A binder for this site must pack against exposed hydrophobic side chains set among acidic and basic ones, while satisfying the polar backbone of a neighbouring strand. The target is a DUF3127 domain-containing protein from Flavobacteriia, and the binder is an antibody Fv. All structures and effects on binding described here come from prediction, not experiment.

Target: MKDLLTSIKAQTSNSFSRQFTVTEPKADKTGKLKLWDLLTEIEESTSEPTKQLCSVAPEYEKHRRNVNLDKFSDAHLGDEVEILARFYPSEKRTVKLRLFVRVLKGPKRTKKVARAEYTYEAVHEKQLSKAS

Starting Fv: VH: EVQLQESGPSLVKPSQTLSLTCSVTGDSDTKVIISWIRKFPGNKLEYMGYILPGGGAYYHPSLKSRISITRDTSKNQYYLQLNSVTTEDTATYYCARHPKPYWGQGTSVTVSS VL: DIVLTQSPATLSVTPGDSVSLSCRASQSVSNDLHWYQQKSHESPRLLIKYASTLESGIPSRFSGSGSGTDFTLSINSVETEDFGMYFCQQLWSTPFTFGGGTKLEIK

Co-folded model of the target and the binder:
């Protein structure tokens, strides 16, 4: 457990970054990035961190994820948005991935848009959800 | 034409697990979000959670310890499981699709001895 | 948690009247405020998204306004089919929340 968190943290320092442009289909009538498109972009940014987690800790290959979102501002049509993802220490048997969403304004200047946090919990076969 | 239909038991005993299915028909889009909402007696709505296209879910904090939202993409079905129910979980349960909004008809669930 | 307070709780009107329904958020939600109608024994129907954008297929007598914390749903010349419950919803931050609703009823 401690070795897993240490290994993940050593590998993930600034190693997960993804950028996208707010295009017209992703913006509302006022030019603001729509919620559901933001959530989709955030989830896409979890793909590589999840692969890394499962590589280091195969018991997470089957996992349950819970996501929370805190918004601070809006991104707008034409904005270049960067999503940075980092693993953080968490309680026993869980792993946290925080994603920091920001608009790139210029050299070393950004506007904070949102923070998302995914909590991963490994799922044993007996704990899988059942179809009724 | 996209249609959503909730199904499951209408009566569940306290302490049991409530299991509901949302069946989606007429929808070929795989990048949709399915949420679960419930309406209590007295017309109070609660956003229970959602599941994203990649399988990540959100759960309301008050339900986090006993709720699960999952899916079977091959069947285009989405599932709600609520453990350890009480009479306070008596409600009409809806599934809804995003971003293009479609709602199911709702299914009434009573939790009673 | 972001609390949405709707007022009035009940509004009794005659068909043909014009009305405004209020939704106030406990903190800014920008324009991530959405309005739903729910008639008896029906599922909720989205009327207005992003504070002011009319959903496809919704009559133009419905309109929405506001930003930040104060939002209004307006119905110009209420028709008999408009009676029912109206809810606002914020999709700014989790937990996503609904207002307590306004009942629009015939006088």

Numbering is sequential along each chain. Binder residues are labelled heavy-chain or light-chain, and unlabelled residues belong to the target. Initially, heavy-chain CDR-H2 lies against helical E43 and the R64–V67 segment, both CDR3 loops meet L35 or W36, and the light chain also reaches D28–K34 and L69–D74. Each design modifies the incumbent, the best design so far.

## Design 1

Heavy-chain G54L/H98N is expected to be a stronger binder than the starting Fv and becomes the incumbent. In CDR-H2, leucine keeps the glycine's backbone hydrogen bonds to E43 and R65 and adds packing against E43 and E44. The CDR-H3 asparagine packs on W36, as histidine did. Covering the glutamates' aliphatic stems plausibly helps, although neither mutation is tested alone.

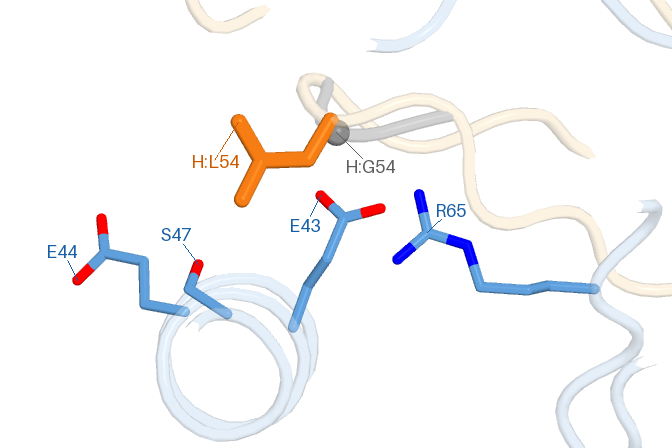
Heavy-chain G54L beside target E43, E44, S47 and R65, with the old side chain gray, the new one orange and target residues blue. Throughout, dashed lines are the polar contacts of just the one model drawn; the description keeps to bonds found in a majority of the models.

## Design 2

Heavy-chain G55P/A57Y scores below the incumbent and is discarded. Proline, which has no amide hydrogen, exchanges the backbone bond to E43 for one to R64. Tyrosine keeps the backbone pairing with V67 but not R65. Neighbouring bonds to R64, R65 and N66 also disappear, suggesting a distorted CDR-H2.

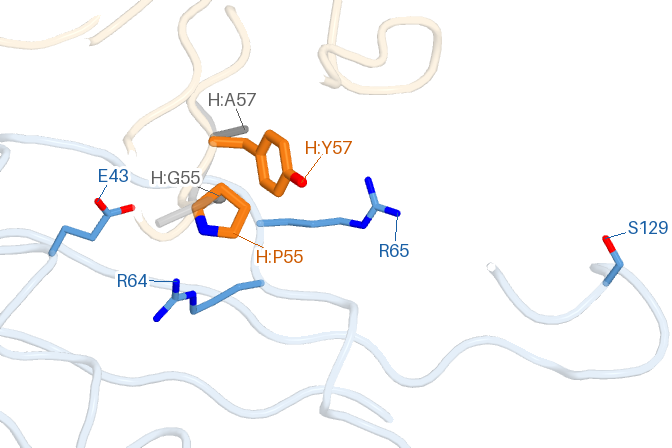
Heavy-chain G55P/A57Y with target E43, R64, R65 and S129.

## Design 3

Heavy-chain I51D/G56D with light-chain T94G is a far poorer predicted binder and is dropped. Heavy-chain D56 gains a salt bridge to R65 but places negative charge beside E43. Light-chain G94 loses the threonine's hydrogen bonds to the L69 backbone. Heavy-chain position 51 has no steady target contact either way, though a charge there could disturb the fold. Any of the three may contribute.

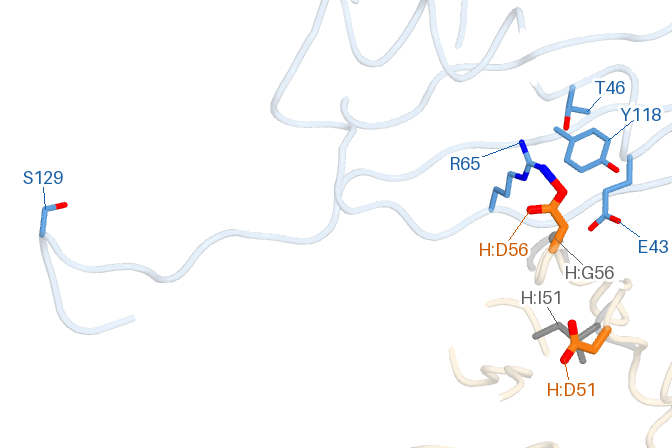
Heavy-chain I51D/G56D with target E43, T46, R65, Y118 and S129.

## Design 4

Heavy-chain Y58R with light-chain N31S/L91F scores about level with the incumbent, which stays. Arginine preserves packing on V67 and adds a hydrogen bond to N68, while serine hydrogen-bonds to K32 where asparagine packed. Phenylalanine holds L35 but loses W36, and heavy-chain Y59 releases R64 and N66. Gains and losses may cancel.

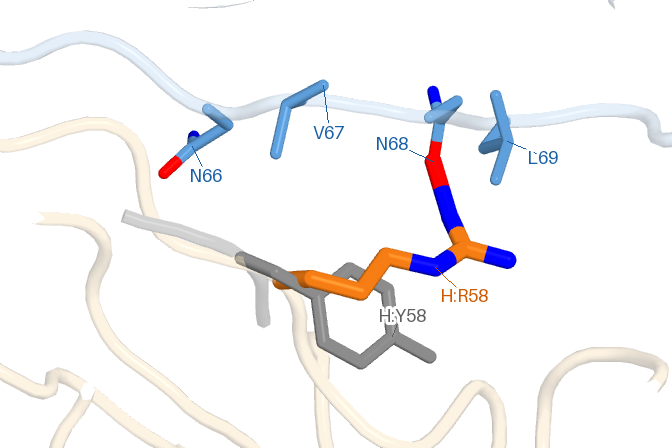
Heavy-chain Y58R with target N66, V67, N68 and L69.

## Design 5

Heavy-chain I33V/L54N with light-chain T94I is expected to be a weaker binder and is not kept. Valine still meets W36, and isoleucine retains backbone pairing with L69 while adding packing. Asparagine hydrogen-bonds to E44 but gives up the leucine's contacts with E43 and R65. The pose shifts, heavy-chain G55 and G56 release E43, and heavy-chain K31 loses its salt bridge to E44. Loosening from the helix is a likely cost.

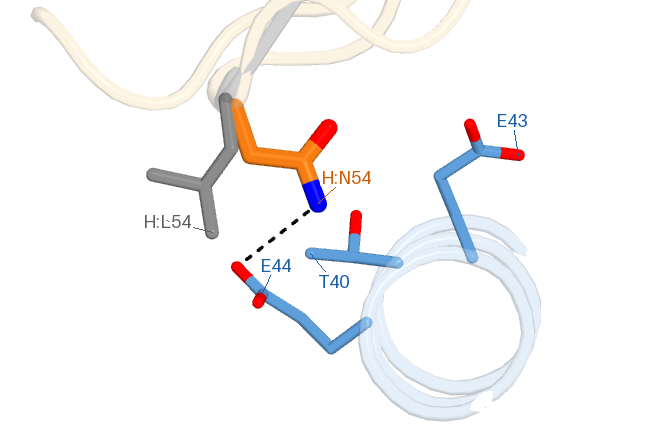
Heavy-chain L54N with target T40, E43 and E44, the old binder laid onto the new pose.

## Design 6

Light-chain S93Q leaves predicted binding essentially unchanged and is not adopted. Like serine, this CDR-L3 glutamine hydrogen-bonds to the K71 backbone. Its extra packing against D70 brings no evident benefit.

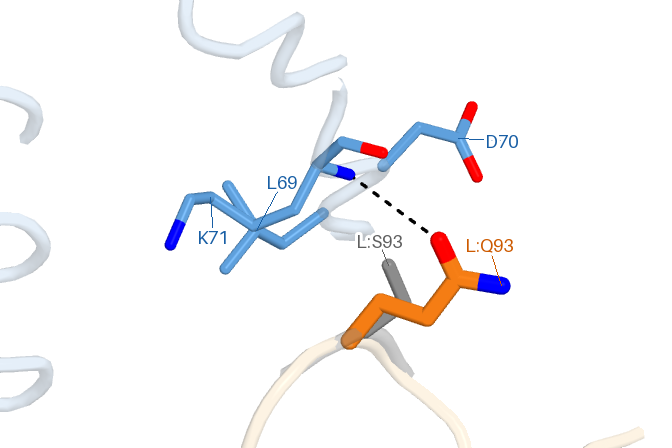
Light-chain S93Q with target L69, D70 and K71.

## Design 7

With heavy-chain L54I/Y58Q, the Fv scores below the incumbent, so both mutations are dropped. Isoleucine keeps E43 but loses the packing on E44 and the backbone bond to R65. Glutamine packs on V67, as tyrosine did. Branching next to the backbone may fit this turn less well than leucine, although loss of the aromatic ring could also matter.

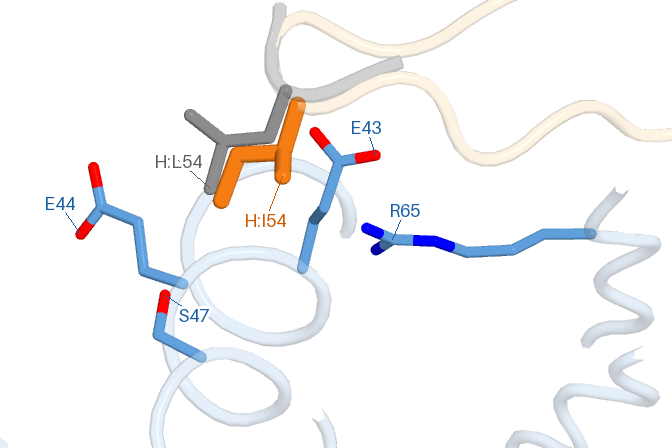
Heavy-chain L54I with target E43, E44, S47 and R65.

## Design 8

Heavy-chain Y59D alone gives a better predicted binder and becomes the incumbent. The tyrosine packed on R64 and N66 and made a backbone bond to N66, whereas aspartate only grazes R65 and N66. Nearby, heavy-chain A57 gains backbone pairing with N66, and the backbone bond of heavy-chain L54 moves from R65 to R64. No salt bridge appears, so the gain may come from CDR-H2 realigning along the strand once the ring is gone.

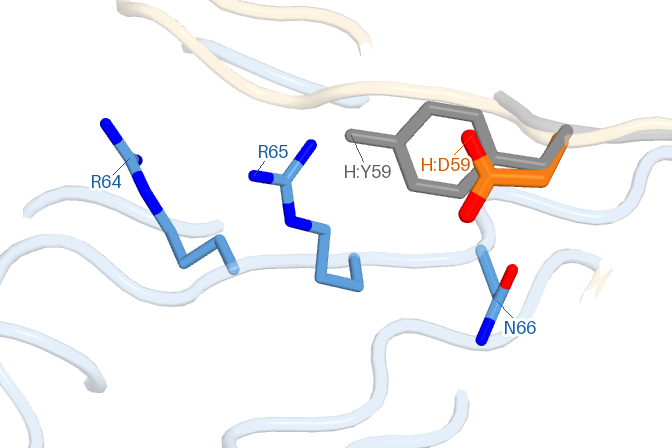
Heavy-chain Y59D with target R64, R65 and N66.

## Design 9

Light-chain S93T scores much the same as the incumbent, so serine remains. The hydrogen bond moves from the backbone of K71 to that of L69. Together with glutamine, this suggests the position accepts various neutral polar side chains.

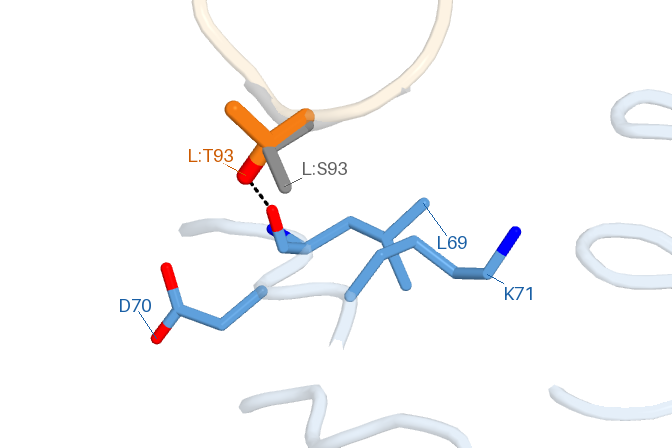
Light-chain S93T with target L69, D70 and K71.

## Design 10

Heavy-chain L52Y/D59Y with light-chain N31S is a poorer predicted binder and is set aside. Heavy-chain Y52 adds T40 to the leucine's packing on E43, and the restored heavy-chain Y59 regains R64 and N66. Serine hydrogen-bonds to K32 but forfeits the bond to D28. Heavy-chain L54 and G55 both lose backbone bonds to E43. Reversing the favorable mutation of design 8 probably explains part of the decline.

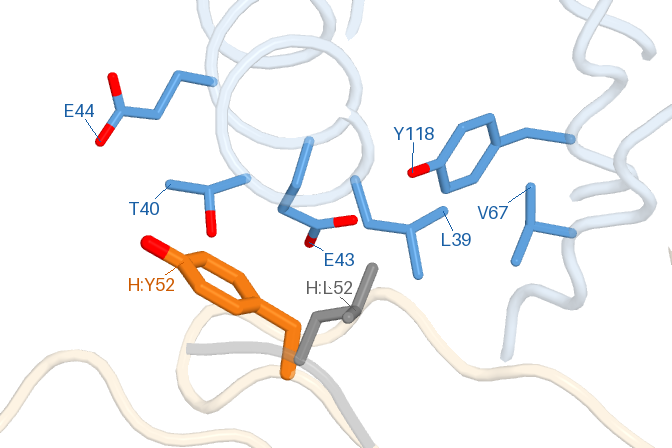
Heavy-chain L52Y with target L39, T40, E43, E44, V67 and Y118.

## Design 11

Heavy-chain G56T/A57T with light-chain V29I scores above the incumbent, and all three mutations carry forward. Heavy-chain T56 keeps the glycine's backbone bond to E43, adds a side-chain bond to it, and packs against E43, R64, R65, N66 and Y118. Heavy-chain T57 retains pairing with R64 and N66, and replaces packing on R65 with packing and a hydrogen bond to H63. Heavy-chain N98 gains a bond to W36, while light-chain position 29 still makes no steady contact. Compact, uncharged hydroxyl side chains appear to suit this space, though no mutation is isolated.

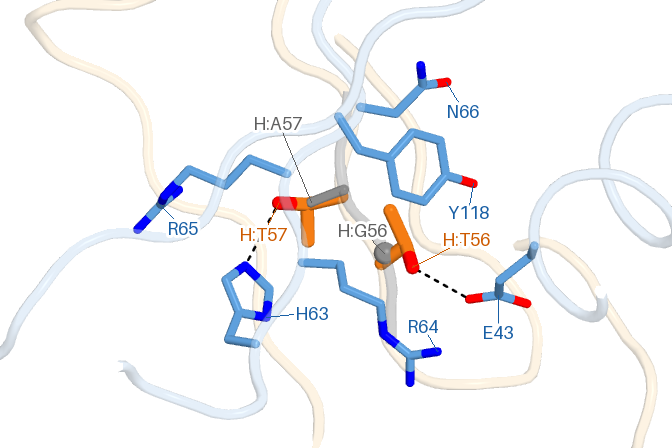
Heavy-chain G56T/A57T with target E43, H63, R64, R65, N66 and Y118.

## Design 12

Light-chain Y50G/L91I is expected to be a weaker binder, and the incumbent stands. Glycine removes the CDR-L2 ring that packed on D28 and K34. Isoleucine keeps L35 but loses W36, and some CDR-H2 contacts with R64 and N66 lapse. Because design 4 lost the same W36 contact without a net penalty, the missing ring is the likelier cause.

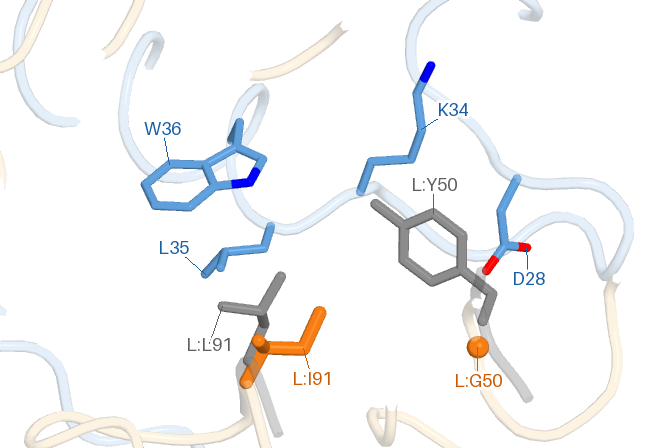
Light-chain Y50G/L91I with target D28, K34, L35 and W36.

## Design 13

Heavy-chain T56E/T57Y with light-chain Y50H scores below the incumbent and is not retained. Glutamate forms a salt bridge to R65 and hydrogen bonds to T46 and Y118, but, like the earlier aspartate, brings negative charge close to E43. Tyrosine loses H63, and its backbone pairs with V67 instead of R64 and N66. Histidine loses K34 and only brushes D28. Repulsion, altered pairing and lost packing are all plausible costs.

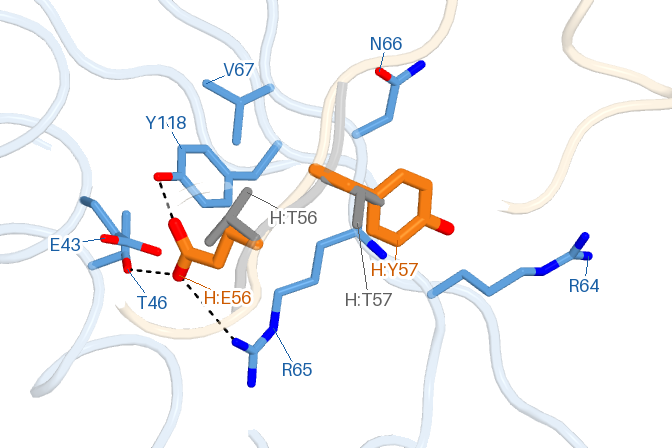
Heavy-chain T56E/T57Y with target E43, T46, R64, R65, N66, V67 and Y118.

## Design 14

Light-chain T53S makes no appreciable difference to predicted binding, and threonine is kept. Removing the methyl group nearly abolishes packing on K29, suggesting that this CDR-L2 contact contributes little.

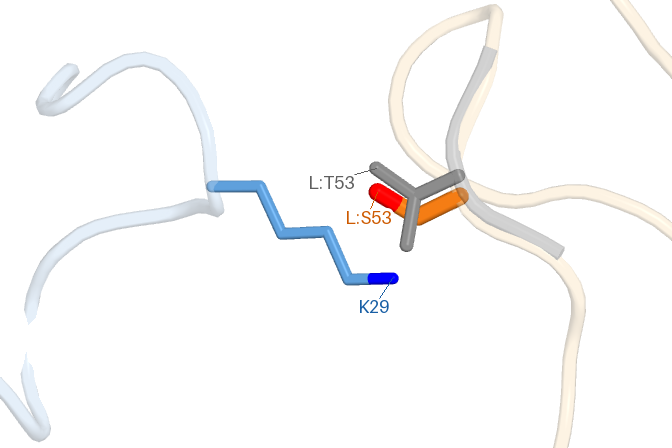
Light-chain T53S with target K29.

Design 11 is the best overall, combining heavy-chain G54L/G56T/A57T/Y59D/H98N with light-chain V29I. Its interface is predicted with confidence, and it is expected to be a much stronger binder than the starting Fv.

Final Fv: VH: EVQLQESGPSLVKPSQTLSLTCSVTGDSDTKVIISWIRKFPGNKLEYMGYILPLGTTYDHPSLKSRISITRDTSKNQYYLQLNSVTTEDTATYYCARNPKPYWGQGTSVTVSS VL: DIVLTQSPATLSVTPGDSVSLSCRASQSISNDLHWYQQKSHESPRLLIKYASTLESGIPSRFSGSGSGTDFTLSINSVETEDFGMYFCQQLWSTPFTFGGGTKLEIK

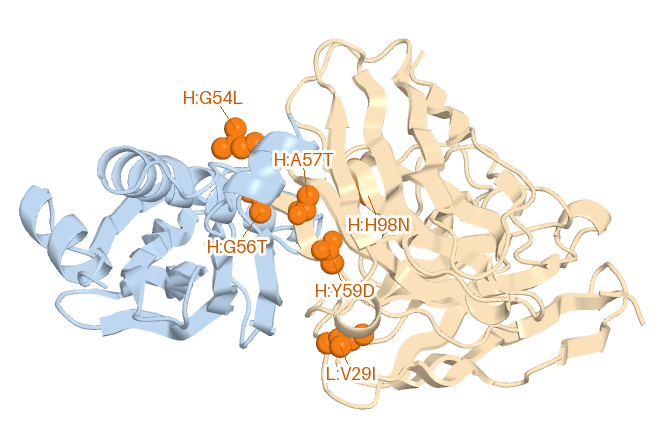
The final complex, with the target pale blue, the binder pale orange and side chains that differ from the start as orange spheres.

The predictions favor a CDR-H2 that hydrogen-bonds to E43 while pairing with the backbone of R64 and N66. The preferred heavy-chain residues are leucine at 54 over the glutamate stems, glycine at 55, compact polar threonines at 56 and 57, and aspartate rather than tyrosine at 59. Of these, only the last is tested alone.

Elsewhere, heavy-chain I33, N98 and P99 and light-chain L91 and F96 cover the hydrophobic L35/W36 patch. The favored light chain keeps tyrosine at 50 against D28 and K34, threonine at 94 bonded to L69, and the unvaried W92 and D32 against K71. Light-chain positions 53 and 93 tolerate the neutral polar replacements tried.

With the caveat that each appears only alongside other mutations, the predictions disfavor acids at heavy-chain 51 or 56, proline at 55, tyrosine at 57, asparagine or isoleucine at 54, and glycine at light-chain 50 or 94.